# Designing a minibinder for a bacterial AtuA-like ferredoxin-fold protein

A phenylalanine sits on a strand at the heart of this site, flanked by leucines and charged side chains. It belongs to a bacterial AtuA-like ferredoxin-fold domain-containing protein, the target of a 76-residue helical minibinder. All structures and outcomes here are model predictions, not experimental measurements.

Target sequence: MRIQLVRIAHARGGDKGDKADLGLFAYDVATYAVLKREVSAERVAAHFAGIAKGKVECFPLDNLLALKFVLHEALDGGAARSLRSDNLGKSLAAGLLRMEIEVPDDFPLRHPGPI

Starting binder: SSEEEMKRSINSPVDMIYFLRDYAKEHGKEEALKEIKELFSKLVEVLKEELGEDADILDFIFDNLDVFVEILLENQ

Folding the sequences together gives this model.
Amino acid sequence: MRIQLVRIAHARGGDKGDKADLGLFAYDVATYAVLKREVSAERVAAHFAGIAKGKVECFPLDNLLALKFVLHEALDGGAARSLRSDNLGKSLAAGLLRMEIEVPDDFPLRHPGPI
Amino acid sequence: SSEEEMKRSINSPVDMIYFLRDYAKEHGKEEALKEIKELFSKLVEVLKEELGEDADILDFIFDNLDVFVEILLENQ
């Protein structure tokens, strides 16, 4: 079945100089395995293509069940027209959570959606 | 808990988060996060200087400690 990330995951955003950071957090090992397989740096780059012009890097934290994404040149593209504040981070996190992925049928859902 | 238990349990930022999950199970999430904030400023400097950890990864972990503790507590 096809779902938004918000249904199974949490996200937080921030900025660090000229880059934007996104955290994607799983609640268990099964969810993390799905996120790591489905949410690649390439998928994230495509998802934010209208906003971030630079490279997207993914840093898996397997022991913490989290994926860290770094969006380069996010402040130089469409995102640079936004406020440099908590609002940018919150907007990017919400944007990430709207991404749709395939999960096994009957995969446990934790949150309401779509958003 | 004793200083010796903490030293044995905390060798990296990841170990710290699992130690804090266990602490939160005993003492509650609010008390664990309070203890994290006090211990945190000490450990950030030590981990960056002595362990050679990637500063960006350390900053990410520390900026999101509340999220990690909350998630780990939900997965009991």
């Amino acid at each position: 079945m096809r779902i938004q990330l918000v249904r199974i995951a949490h996200a937080r955003g921030g900025d660090k100089g000229d880059k934007a950071d996104l955290g994607l957090f799983a609640y268990d090992v099964a969810t993390y395995a799905v996120l790591k397989r489905e949410v690649s740096a390439e998928r994230v780059a495509a998802h934010f293509a209208g906003i971030a012009k630079g490279k997207v890097e993914c840093f898996p934290l397997d022991n913490l069940l989290a994926l860290k994404f770094v969006l380069h040149e996010a402040l130089d593209g469409g995102a640079a027209r936004s406020l440099r504040s908590d609002n940018l981070g919150k907007s990017l996190a919400a944007g990430l959570l709207r991404m749709e992925i395939e999960v096994p049928d009957d995969f446990p859902l934790r949150h309401p959606g779509p958003i | 808990s004793s200083e010796e238990e903490m030293k044995r349990s905390i060798n990296s930022p990841v170990d710290m988060i699992y130690f804090l999950r266990d602490y939160a199970k005993e003492h509650g999430k609010e008390e664990a996060l309070k203890e994290i904030k006090e211990l945190f400023s000490k450990l950030v400097e030590v981990l960056k200087e002595e362990l050679g950890e990637d500063a960006d990864i350390l900053d990410f972990i520390f900026d999101n400690l509340d999220v990690f503790v909350e998630i780990l507590l939900e997965n009991q």

That phenylalanine is the target's F25. Binder helix 3 lies across it, while helix 1 meets the target's N63 and L64 loop. Every substitution is made in the binder, and each design is compared with the current lead, initially the starting binder.

## What does I to G at position 61 do?

Prediction: The design is far less likely to bind, by the model, and is dropped. Binder I61, in helix 3, packs against target L64. Glycine removes that side chain and may loosen the helix, and no reliable pose emerges.

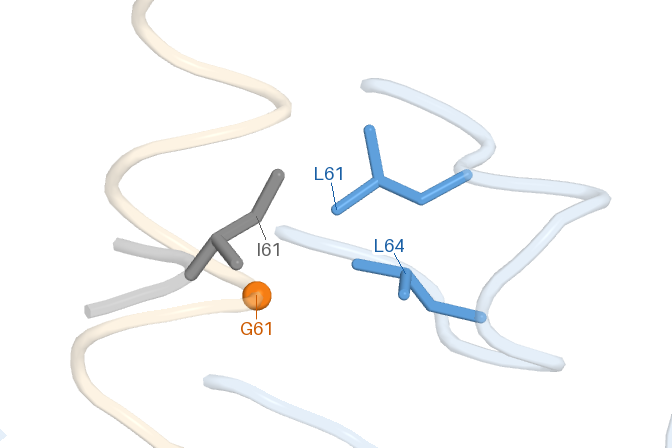
I to G at position 61 beside target L61 and L64, with the old side chain gray, the new orange and target residues blue. These views use one predicted model apiece and draw its polar contacts as dashes; the discussion ignores those that don't recur across predictions.

## How does P to L at position 13 fare?

Prediction: It is predicted to be strongly beneficial and becomes the current lead. Neither residue steadily touches the target, but binder I61 now also reaches target L61, and binder E74 pairs with target R110. Removing proline may regularize helix 1 and help the binder settle.

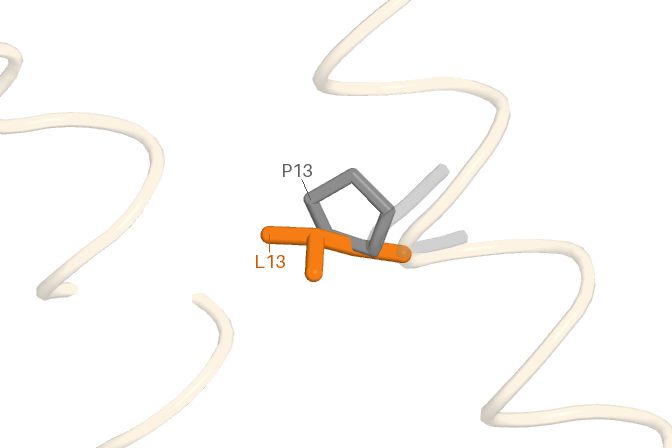
P to L at position 13, with no target residue close enough to draw.

## What about F to Y at position 60, D to M at 63 and F to N at 68?

Prediction: Together they are predicted to be strongly deleterious and are dropped. In the current lead, F60 rests on target G23, F25, L61 and K68, F68 covers target F25, L64 and A66, and D63 grazes target R12. The new design has no dependable pose. Added polarity may suit this largely hydrophobic patch poorly, though no single substitution can be blamed.

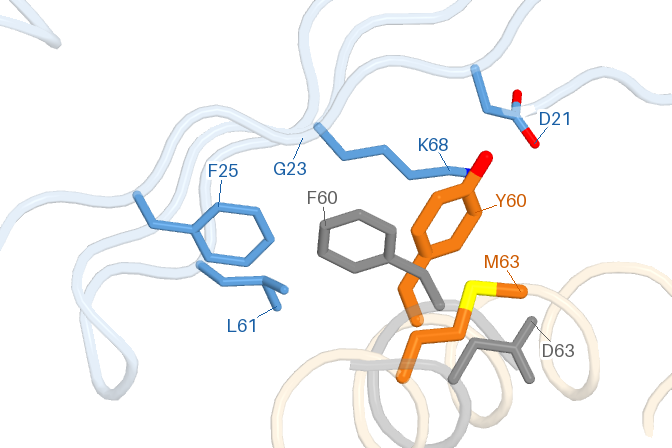
F to Y at position 60 and D to M at 63, overlaid on the earlier pose near target G23, F25, L61 and K68.

## Does Y to F at position 18 matter?

Prediction: The substitution is predicted to be neutral, so the current lead stays. Binder Y18 hydrogen-bonds to the backbone of target N63, whereas phenylalanine, lacking the hydroxyl, only brushes that residue. The bond appears dispensable.

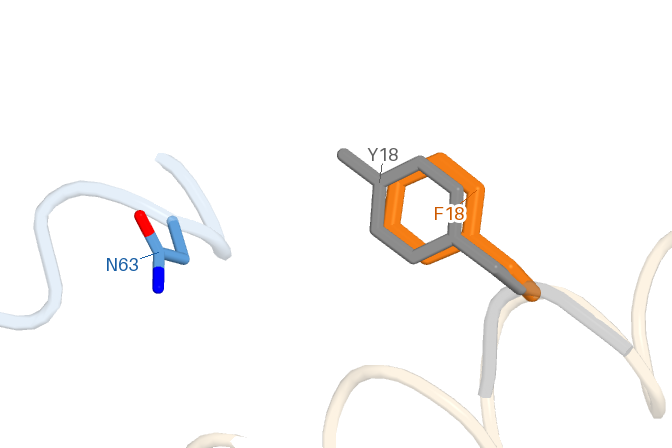
Y to F at position 18 beside target N63.

## What follows from I to D at position 57, D to W at 66 and F to Q at 68?

Prediction: By the model, binding is far less likely, and the design is discarded. Binder I57 had packed against target L61 and K68, D66 had a salt bridge to target R12, and F68 covered the hydrophobic patch. All three lose the chemistry suited to those partners, and no pose is trustworthy.

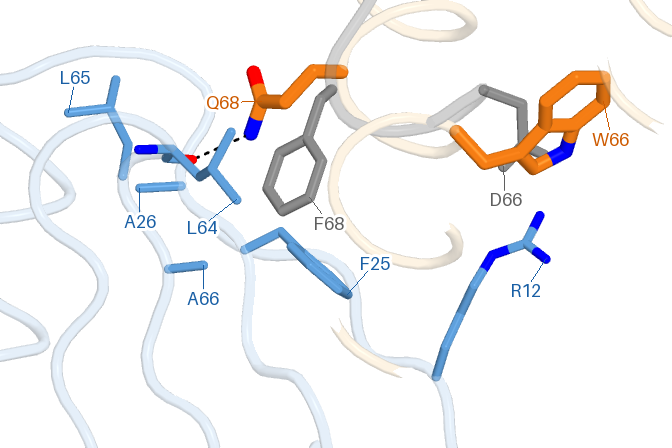
F to Q at position 68 and D to W at 66 near target R12, F25, L64 and A66.

## How do N to Q at position 11 and N to L at 64 fare?

Prediction: The pair is predicted to be strongly deleterious and is not kept. Binder N11 had skimmed target N63, and binder N64 had leaned on target F25. No convincing pose remains. Leucine may sit badly near the target's charged R12, but the two effects cannot be separated.

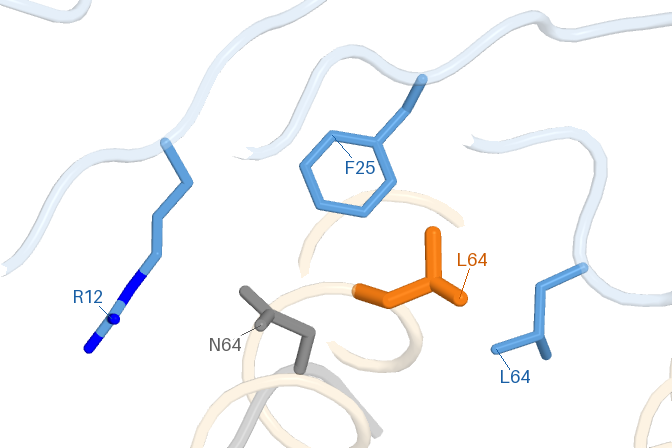
N to L at position 64 near target R12, F25 and L64.

## What does N to H at position 64 do?

Prediction: Binding is about as likely as before, by the model, and asparagine stays. Histidine keeps the contact with target F25 and adds packing against target R12. A polar ring seems tolerated here without offering an advantage.

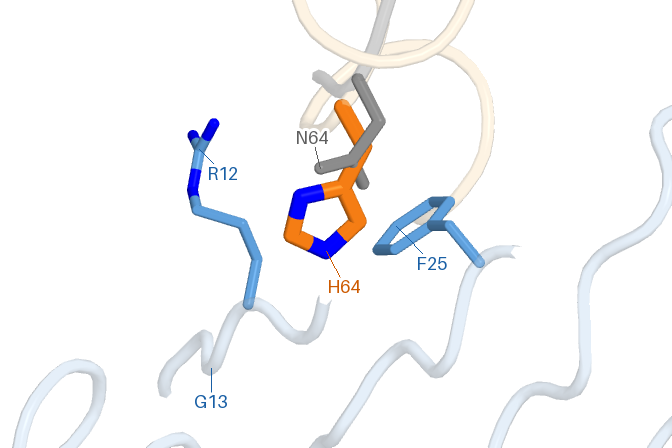
N to H at position 64 near target R12, G13 and F25.

## What about E to K at position 31, I to K at 36 and F to V at 62?

Prediction: This design is more likely to bind, by the model, and becomes the current lead. None of these positions, two in helix 2 and one in helix 3, steadily contacts the target. Binder N64 gains a hydrogen bond to target R12, so the effect may be indirect, through helix packing or charge.

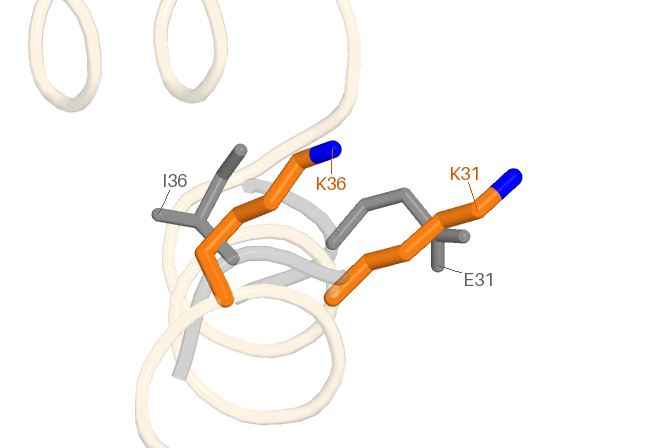
E to K at position 31 and I to K at 36, with no target residue close enough to draw.

## What happens with L to P at position 13?

Prediction: The reversal is predicted to be strongly deleterious, so leucine stays. Neither residue holds a target contact, yet binder I10 loses target L61, binder N11 loses its hydrogen bond to target N63, and binder I57 loses target K68. Proline lacks a backbone NH and plausibly distorts helix 1 beside I10 and N11.

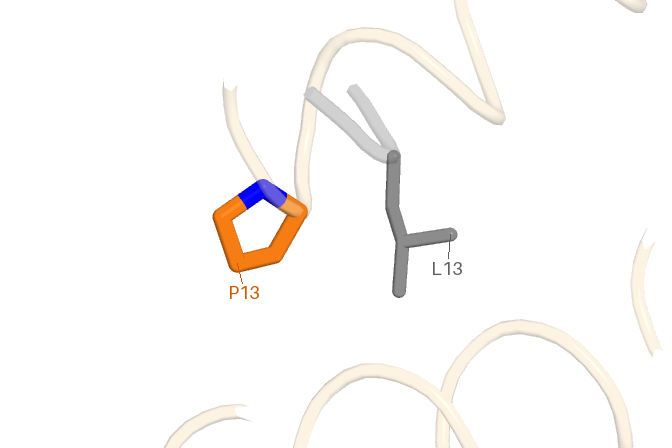
L to P at position 13, with the old binder overlaid on the new pose and no target residue close enough to draw.

## How do K to E at position 31 and I to T at 57 fare?

Prediction: The model makes binding far less likely, and both are dropped. Position 31 remains off the interface. The smaller, more polar T57 keeps target L61 but loses target K68. Binder I61 also leaves target L61, and binder N64 loses its bond to target R12. Thinner packing, the charge reversal or both could be responsible.

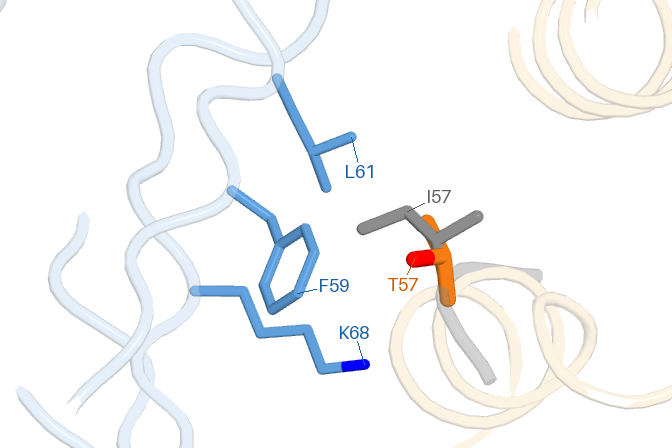
I to T at position 57 near target F59, L61 and K68.

## What does F to L at position 68 do?

Prediction: It is predicted to be strongly deleterious, and phenylalanine stays. Leucine still meets target F25 and L64 but no longer reaches A66. Binder I10, N11 and N64 lose interactions, although Y18 regains its bond to the target's N63 backbone. Hydrophobicity alone seems insufficient, and the ring's reach probably matters.

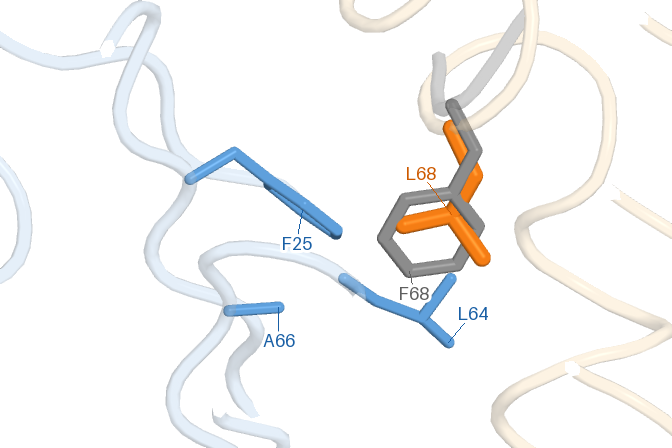
F to L at position 68 against target F25, L64 and A66.

## What about V to L at position 14, D to G at 66 and I to H at 71?

Prediction: The design is far less likely to bind, by the model, and is set aside. Binder L14 keeps target N63 and L64. H71 keeps target Y27, adding F25 and a hydrogen bond to the A26 backbone. However, G66 gives up the salt bridge to target R12, and binder I10 and N11 lose their contacts. These losses may outweigh the gains.

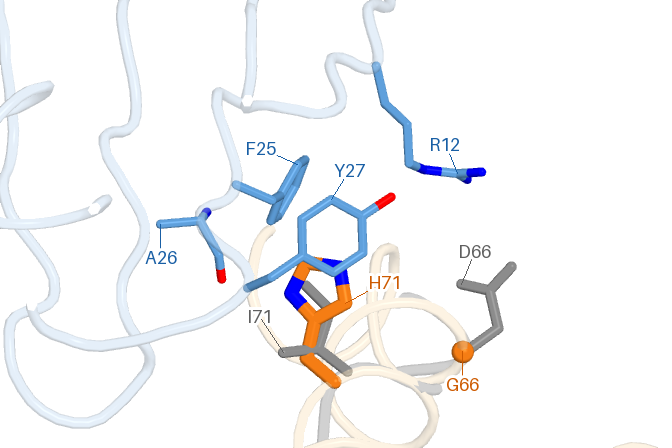
I to H at position 71 and D to G at 66 near target R12, F25, A26 and Y27.

## What follows from I to S at position 57, V to I at 67 and E to D at 74?

Prediction: A strongly deleterious effect is predicted, and none is kept. Binder I67 retains target H10, R12 and F25, but S57 merely grazes target K68, and the shorter D74 loses the salt bridge to target R110. Binder I10 and I61 leave target L61, while the backbone of binder D56 gains a bond to target K68. Lost packing around target L61 is a plausible cause.

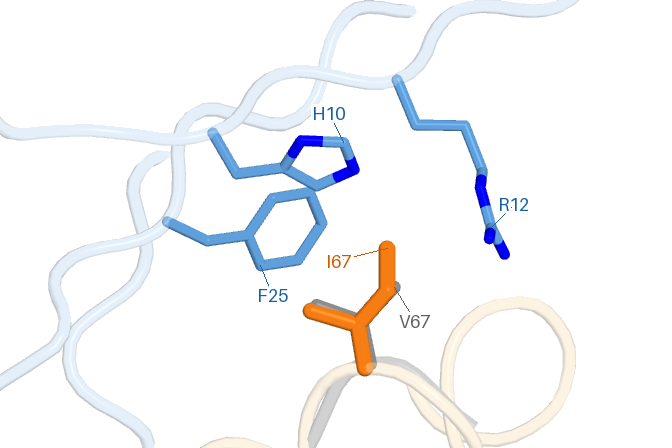
V to I at position 67 against target H10, R12 and F25.

## How do L to Y at position 43 and N to Q at 75 fare?

Prediction: The pair is predicted to be beneficial and becomes the current lead. Position 43, in helix 2, has no steady target contact either way. Binder Q75 hydrogen-bonds to the backbone of target Y27, just as asparagine did. The contacts do not explain the gain.

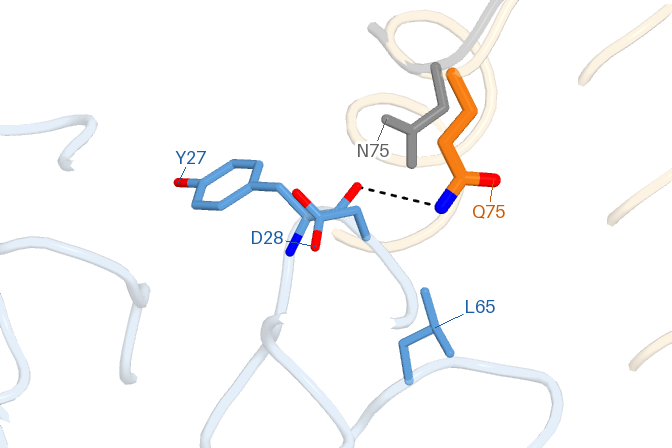
N to Q at position 75 near target Y27, D28 and L65.

## Does E to Q at position 74 matter?

Prediction: The model finds it neutral, and glutamate stays. Uncharged glutamine gives up the salt bridge to target R110 and only brushes R110 and Y27. This peripheral charge pair seems to contribute little.

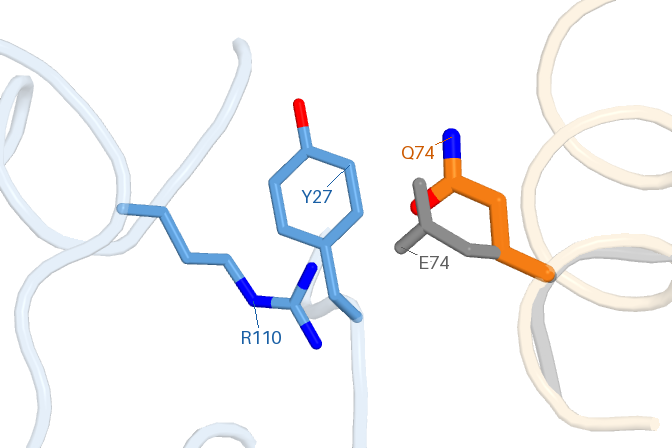
E to Q at position 74 near target Y27 and R110.

## What does I to K at position 10 do?

Prediction: Binding becomes far less likely, by the model, so isoleucine stays. Binder I10 packs against target L61, which lysine hardly touches. Binder Y18, I71 and E74 gain contacts without compensating. A charged side chain probably suits this hydrophobic spot poorly.

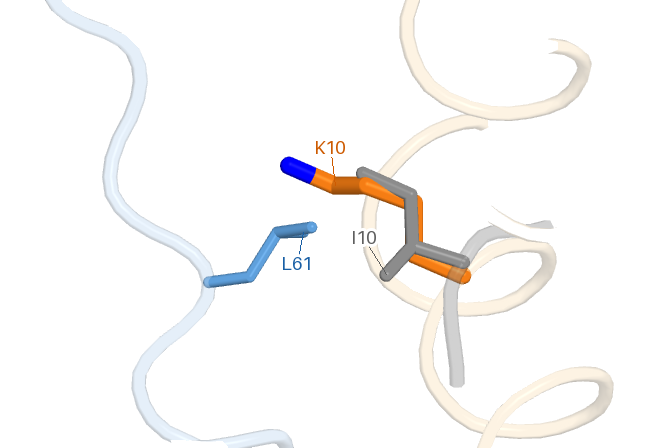
I to K at position 10 beside target L61.

## What does this target want from a binder?

The best design carries P to L at position 13, E to K at 31, I to K at 36, L to Y at 43, F to V at 62 and N to Q at 75. It is predicted to be far more likely to bind than the start, with a confidently modelled interface.

Final binder: SSEEEMKRSINSLVDMIYFLRDYAKEHGKEKALKEKKELFSKYVEVLKEELGEDADILDFIVDNLDVFVEILLEQQ

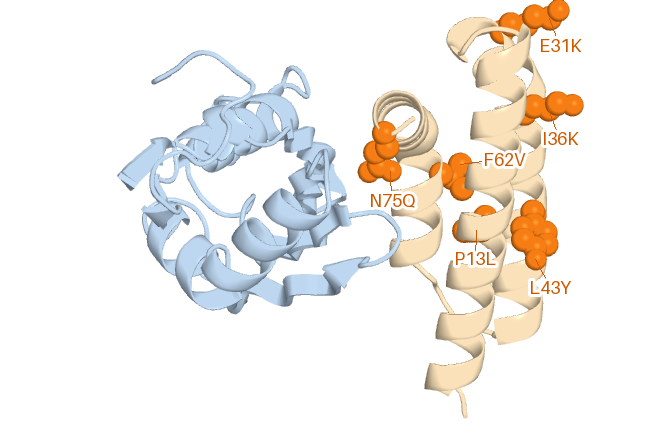
The final complex, with the target pale blue, the binder pale orange and side chains that differ from the start as orange spheres.

The predictions favor hydrophobic cover for target F25, L61 and L64. Binder F60, F68 and I61 form its core, joined by I10, V14, I17 and I57, with V67 and I71 extending it toward target H10 and Y27. Single substitutions support the side chains at 10, 61 and 68, while the evidence for 57 and 60 comes from combinations.

Around that core, the favored design places polar N64 and acidic D66 by target R12, N11 by target N63, and Q75 by the target's Y27 backbone. The binder's Y18 hydroxyl and E74 charge look optional. The predictions argue against proline at 13, glycine at 61, lysine at 10, and smaller or polar replacements for F68.